The target is a plasmid stabilization protein from Actinomycetota.

Target sequence: MPERITSYHVEFTSKARKQLKKFDRFDARIIVTWIQKNLEGCEDPRALGKGLTSNRSGEWRYRVGSYRILAYIHDQKVTIEVFAIGHRKDIYDA

Starting minibinder sequence: SREELIAALKKLYEQMKAAAKAGDKEAAEEVFFDVLDVMEQDEDDNDELLNRMANRIFSMILKFLKRHDALEKAANQ

Backbone model:
Amino acid sequence: MPERITSYHVEFTSKARKQLKKFDRFDARIIVTWIQKNLEGCEDPRALGKGLTSNRSGEWRYRVGSYRILAYIHDQKVTIEVFAIGHRKDIYDA
Amino acid sequence: SREELIAALKKLYEQMKAAAKAGDKEAAEEVFFDVLDVMEQDEDDNDELLNRMANRIFSMILKFLKRHDALEKAANQ
Repeated sequence: MPERITSYHVEFTSKARKQLKKFDRFDARIIVTWIQKNLEGCEDPRALGKGLTSNRSGEWRYRVGSYRILAYIHDQKVTIEVFAIGHRKDIYDA
Repeated sequence: SREELIAALKKLYEQMKAAAKAGDKEAAEEVFFDVLDVMEQDEDDNDELLNRMANRIFSMILKFLKRHDALEKAANQ
């Protein structure tokens, strides 16, 4: 039955929440606004961003200005699990 | 304590319901940051119940903000 629309929802890990808390509210709002517009409720979480196929299998990376959002996409749970958020320079050093 | 964090999240859940009913975007954004504050107090990052409660509230907020944005776009037609 094609009438059921696959609609992903976003969750945040403890690490991602701690990283969001460290941003000032202006930057955090920009990131959250991007997430609600592009990821929450979406049918194809892979339409944007890039898969990490080298040394982080199963991960997806999104770009929001100079910031990066790292997520696991769980198709069976229809969930985008954001596990890291940060400036592109900091995201690979953490 | 864990019990205090559970109570705080239940209160924030009710606040988000009220914000959504009122169409109050600023209140919804405030709840988002308040949940972050509550969860920062939890030193056990693996508490499954607290994490699930927080993510349920976040989901409500994100869905409300998306609907609010859609209503603004429709009003500008």

The structures and binding effects described here, however plausible, are computed and not measured.

## Variant 1: F33D

Judged by the prediction, F33D is a large loss for binding. In the starting design, F33 on binder helix 2 rests against the target's R25 and A28. With aspartate there, the binder cannot be placed reliably on the target. A carboxylate might seem a good partner for the arginine, but this site appears to need a broad nonpolar surface. The starting design is kept.

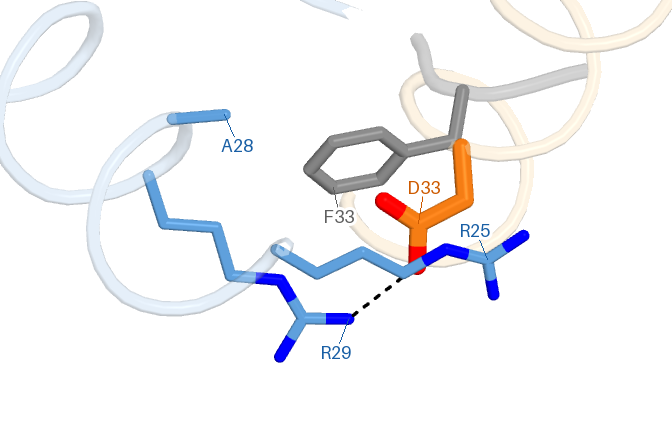
F33D beside target R25, A28 and R29, with the old side chain in gray, the new one in orange and target residues in blue. These views use one predicted model apiece and draw its polar contacts as dashes; some don't hold up in repeat predictions, and the text doesn't count them.

## Variant 2: E29Q/L36Y

According to the prediction, E29Q/L36Y binds far worse than the best design so far and is discarded. On helix 2, E29 forms a salt bridge with target R29, while L36 fits among target R17, L20 and K21. The variant yields no dependable structure of the complex. Glutamine removes a charge and tyrosine may be too bulky for the leucine's space, but their effects cannot be separated here.

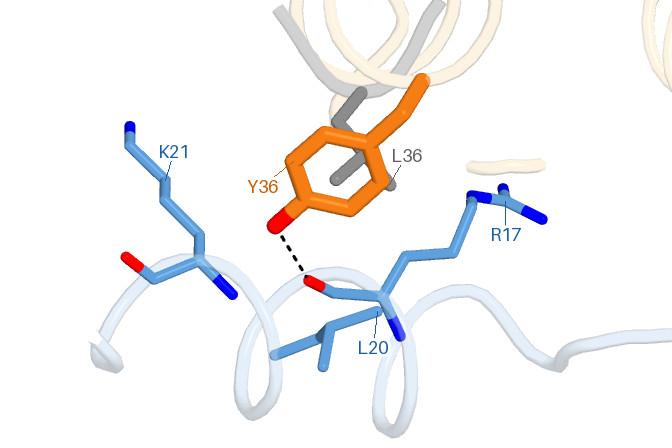
L36Y with target R17, L20 and K21.

## Variant 3: E30D/F33D

For E30D/F33D, computed affinity is far lower than for the best design so far. Both original helix 2 residues engage target R25: E30 through a salt bridge, and F33 through packing that extends to target A28. Again the binding arrangement is uncertain. F33D alone causes a large loss, so this result says little about E30D. Neither mutation is kept.

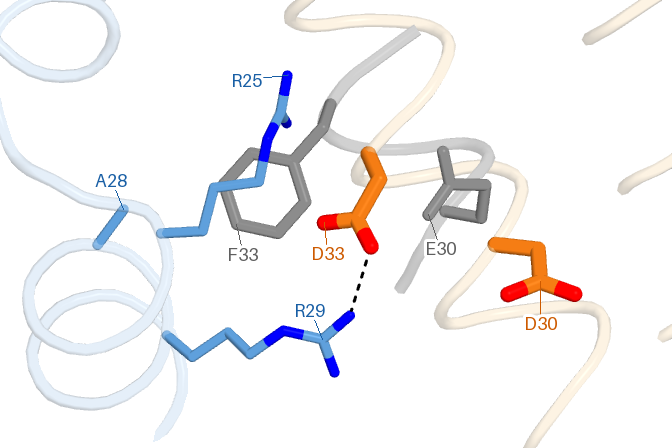
E30D and F33D near target R25, A28 and R29.

## Variant 4: K10M/E30D

Predicted affinity for K10M/E30D stays about the same. Position 10, on binder helix 1, makes no lasting contact as either lysine or methionine. At position 30, aspartate is one carbon shorter than glutamate but still pairs with target R25, which suggests some tolerance for length. Binder K66 loses a backbone hydrogen bond to target Q36, with no evident net cost. The starting design remains in place.

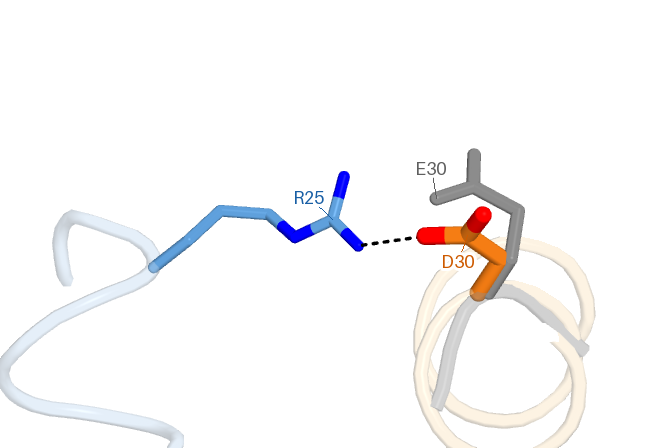
E30D with target R25.

## Variant 5: F33V/L62F

When introduced into this binder, F33V/L62F severely impairs predicted binding. Valine shortens the side chain facing target R25 and A28. On helix 3, phenylalanine enlarges L62, which nestles among target V10, F12, I35, Q36 and E40. No reliable complex emerges, and lost packing, crowding or both could be responsible. The pair is dropped.

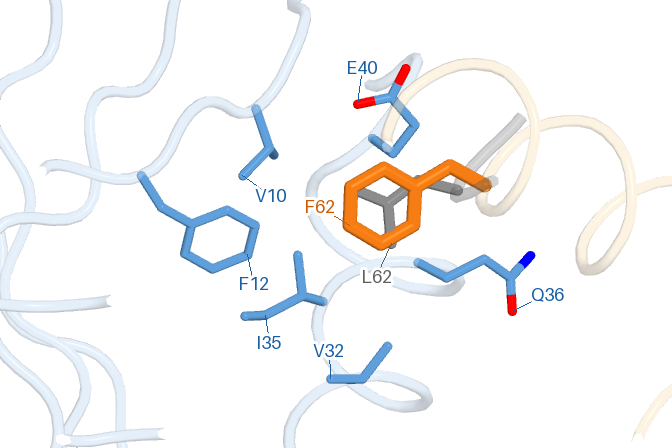
L62F among target V10, F12, V32, I35, Q36 and E40.

## Variant 6: F33L/L62F

As modelled, F33L/L62F is a large loss for binding and is set aside. Leucine offers target R25 and A28 more nonpolar surface than valine, yet the binder still has no well-defined placement. Suspicion falls on L62F, which both variants share, although neither tests it alone.

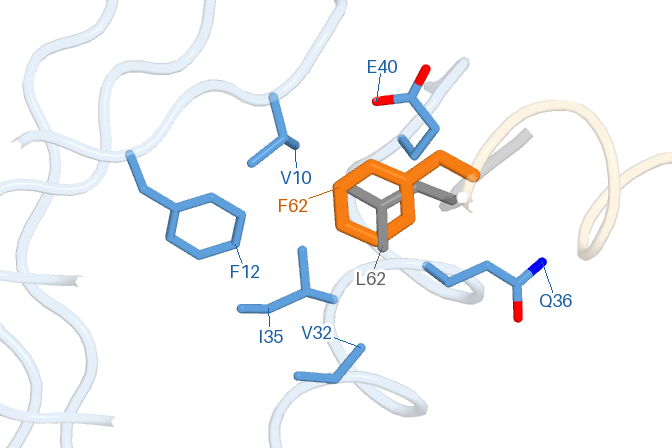
L62F in this variant, with target V10, F12, V32, I35, Q36 and E40.

## Variant 7: F33I/F58L

The F33I/F58L variant is predicted to bind worse than the best design so far. Isoleucine at binder position 33 no longer holds contact with target R25 and A28. On helix 3, leucine at 58 still meets target F12 and R17, as phenylalanine does. The contacts point toward position 33, though the smaller side chain at 58 may contribute. Both phenylalanines stay.

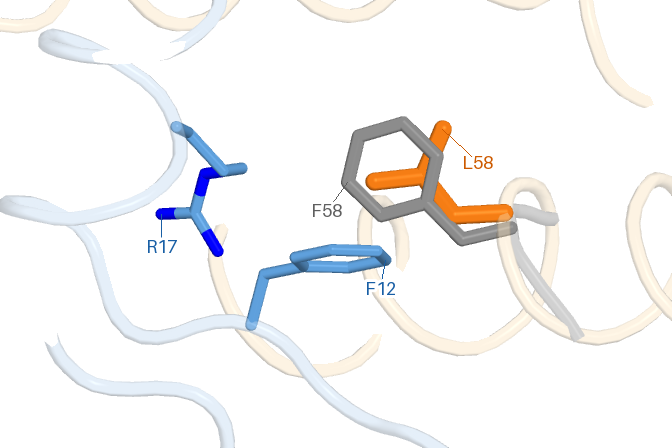
F58L with target F12 and R17.

## Variant 8: A54F

With A54F, expected affinity is far lower than for the best design so far. A54, on helix 3, has no persistent target contact, whereas phenylalanine reaches target R17. Meanwhile, binder F32 separates from target F12, binder F33 from target A28, and binder L36 from target R17. The added ring probably acts as a wedge that disturbs the fit of helix 2. Alanine is retained.

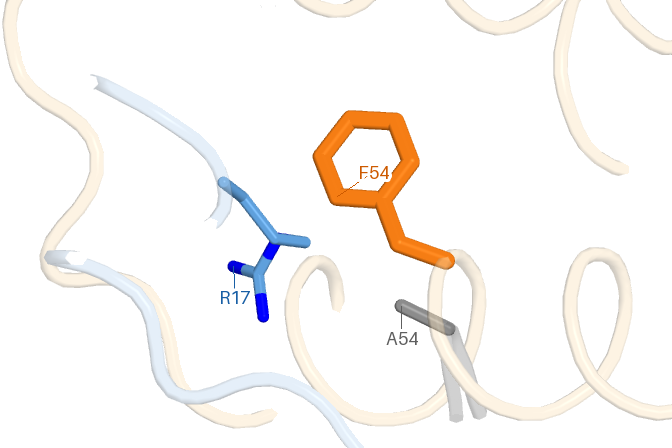
A54F next to target R17.

## Variant 9: D37W

Predicted affinity for D37W goes down. D37, on helix 2, both lies against target K21 and forms a salt bridge with it. Tryptophan preserves the packing but cannot pair with the lysine's positive charge. The extra nonpolar surface seems a poor exchange for that pairing, and aspartate stays.

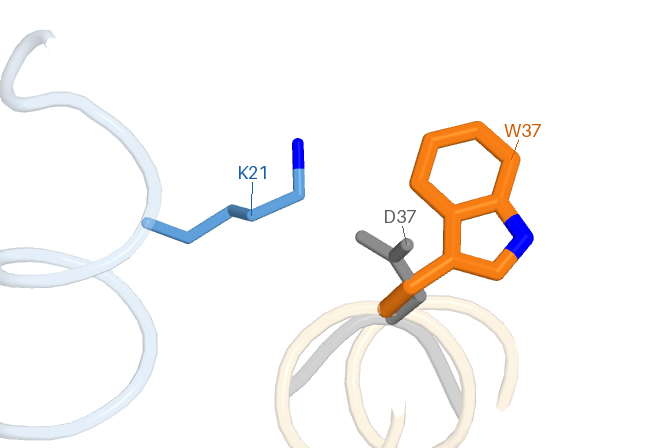
D37W with target K21.

## Variant 10: F33W/D45F

Introducing F33W/D45F impairs modelled binding. Tryptophan at binder position 33 still covers target R25 and A28. In the binder loop, D45 touches and hydrogen-bonds to target S14 and forms a salt bridge with target K18, all of which phenylalanine gives up. Binder F32 also leaves target F12, and binder K66 loses its bond to the backbone of target Q36. The missing polar contacts are a plausible cause, but tryptophan's own effect is unknown. Neither mutation is carried forward.

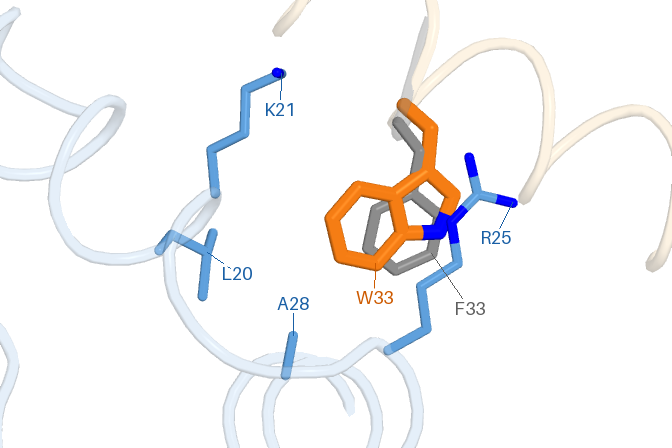
F33W with target L20, K21, R25 and A28.

## Variant 11: L65R

By the computed result, L65R is a loss for binding. L65, on helix 3, leans on target Q36. Arginine keeps that contact and adds a hydrogen bond to target T33. However, binder F32 and L62 both lose contact with target F12, and binder D45 no longer sits closely against target S14. The new bond apparently fails to repay this loosening, so leucine remains.

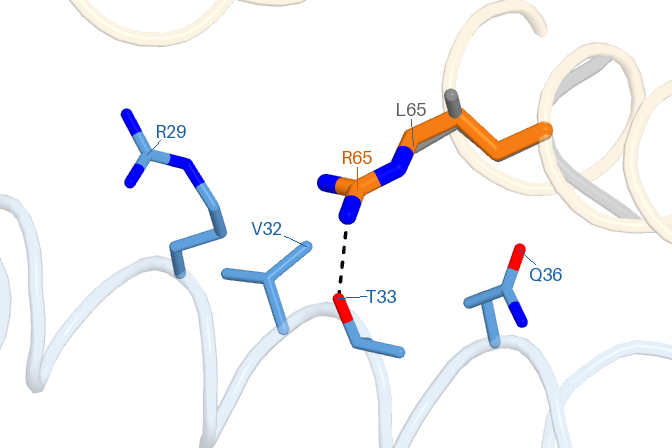
L65R with target R29, V32, T33 and Q36.

## Variant 12: E29L

According to the prediction, E29L binds about as well as the best design so far. On helix 2, leucine replaces the salt bridge to target R29 with packing, and binder E26 takes over the charge pairing. This may explain the tolerance, even though binder K66 loses its hydrogen bonds to target Q36. The mutation is not adopted.

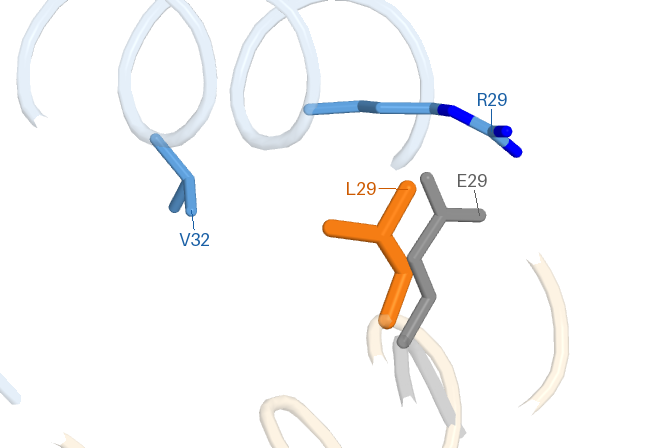
E29L with target R29 and V32.

## Variant 13: F32L

For F32L, computed affinity is higher than for the best design so far. F32, on helix 2, contacts target F12, L20 and V32, while leucine keeps only the contact with V32. Binder L62 also leaves target F12. In return, the backbone of binder D42 hydrogen-bonds to target K18, and target R17 gains packing from binder A54 and a hydrogen bond from binder N55. The smaller side chain may let the binder settle closer around that arginine. The F32L variant becomes the best design so far.

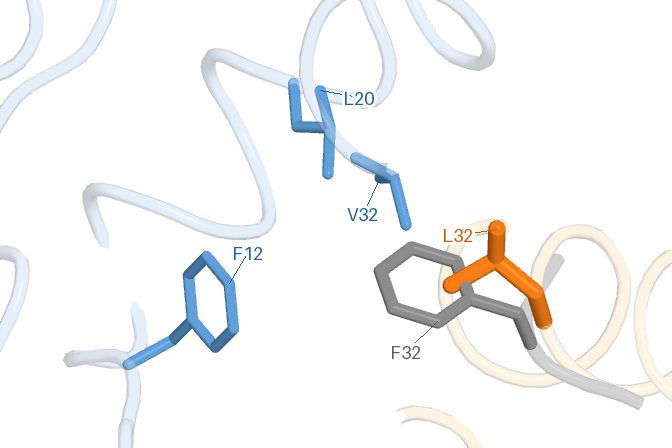
F32L with target F12, L20 and V32.

## Variant 14: N51Q

Predicted affinity goes down when N51Q is added to the F32L design. At this helix 3 position, both asparagine and glutamine hydrogen-bond to target R17, but with glutamine, binder N55 loses its bond to the backbone of target F12. Accommodating the longer amide may shift the neighboring turn of the helix. N51 is retained.

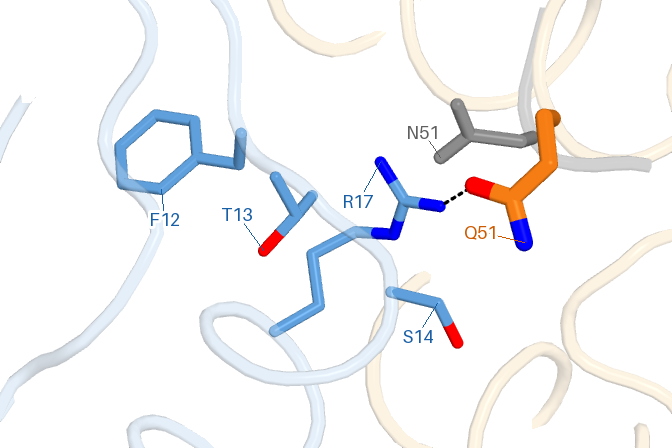
N51Q with target F12, T13, S14 and R17.

## Variant 15: M39S/D42Q

When introduced into the F32L binder, M39S/D42Q improves predicted binding. In that design, M39 on helix 2 only grazes target R17 and K18. Serine sits against target R17 and hydrogen-bonds to it. In the loop, glutamine at 42 keeps the backbone bond to target K18 and adds a bond to target R17, while binder N55 loses its own bond to that arginine.

Polar oxygens probably suit the arginine's guanidinium group better than methionine does, but neither mutation can be credited alone. Both join F32L in the best design so far.

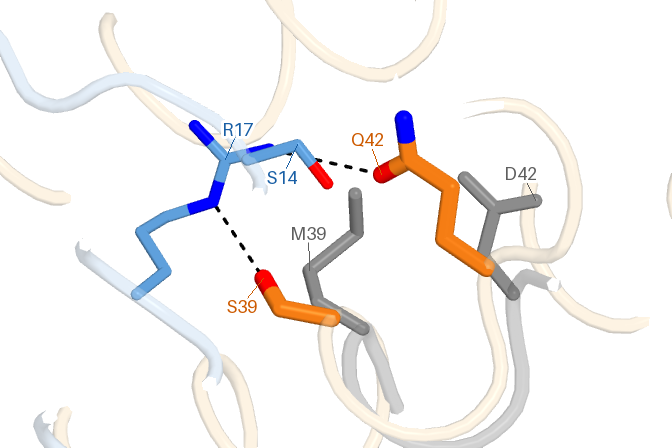
M39S and D42Q with target S14 and R17.

## Variant 16: F33S

As predicted in this background, F33S is a loss for binding. Binder F33 now spans target R25, A28 and R29, whereas serine holds no stable contact. Binder E30 also loses its salt bridge to target R25, although binder E29 gains packing against target R29. The ring may therefore both cover this patch and steady the adjacent charge pair. F33 stays.

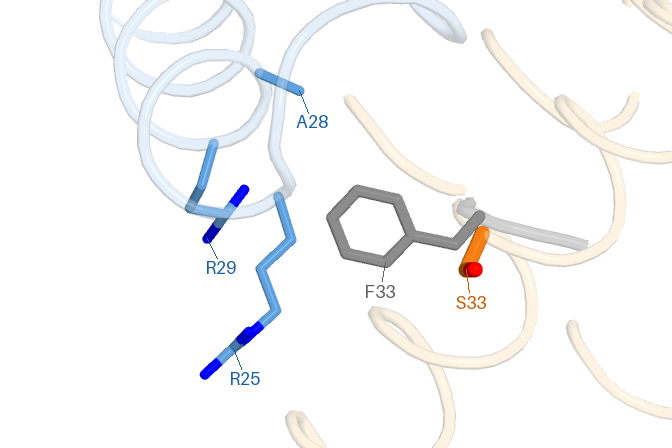
F33S with target R25, A28 and R29.

## Variant 17: N51W/L65N

The N51W/L65N variant is predicted to bind far worse than the best design so far. On helix 3, tryptophan at 51 abandons the hydrogen bond to target R17, lying instead against target E11 and T13 and bonding to the backbone of target F12. Asparagine at 65 keeps contact with target Q36 and adds a hydrogen bond to it.

Elsewhere, binder Q42 switches its bond from target R17 to S14, binder D45 leaves target S14 and presses on target K18, and binder S59 bonds to target H9. Disruption around target R17 may outweigh the new contacts, but the loss cannot be assigned to either mutation. Both are rejected.

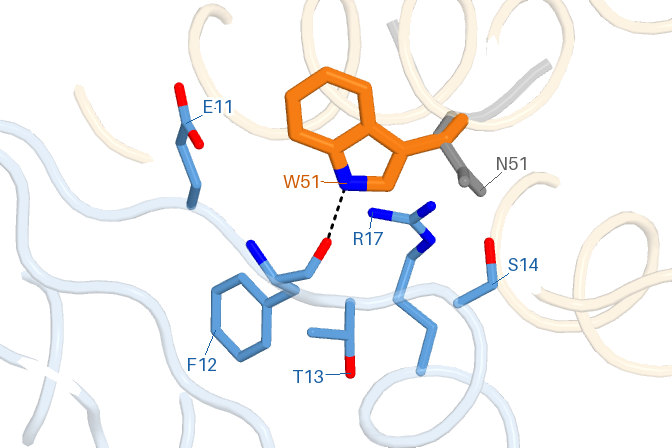
N51W with target E11, F12, T13, S14 and R17.

## The resulting design

The best design overall is F32L/M39S/D42Q. It is predicted to bind far better than the starting design, and its interface is modelled with confidence.

Final sequence: SREELIAALKKLYEQMKAAAKAGDKEAAEEVLFDVLDVSEQQEDDNDELLNRMANRIFSMILKFLKRHDALEKAANQ

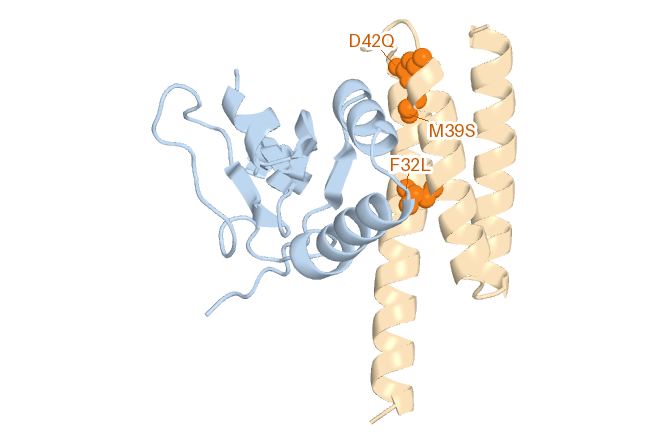
The final complex, with the target in pale blue, the binder in pale orange and the side chains changed by F32L/M39S/D42Q as orange spheres.

The predictions favor a nonpolar interface built from binder helices 2 and 3. Phenylalanine at 33 covers target R25, A28 and R29, and leucine is preferred to phenylalanine at 32, facing target V32. Binder L36, F58, L62 and L65 supply further packing.

They also favor neutral polar groups around target R17, supplied by binder S39, Q42 and N51, with a small alanine at 54. Binder N55 and K66 hydrogen-bond to the target's backbone. Acidic binder residues E30, D37 and D45 pair with target R25, K21 and K18, respectively. There is some latitude at binder position 29, which accepts leucine, and at 30, which accepts aspartate.

The predictions argue against a small polar or acidic residue at binder position 33, a bulky ring at 54, tryptophan in place of the acid at 37, glutamine at 51 and arginine at 65. Aromatic replacements at 36, 45, 51 and 62 also look unfavorable, although that evidence comes only from paired mutations.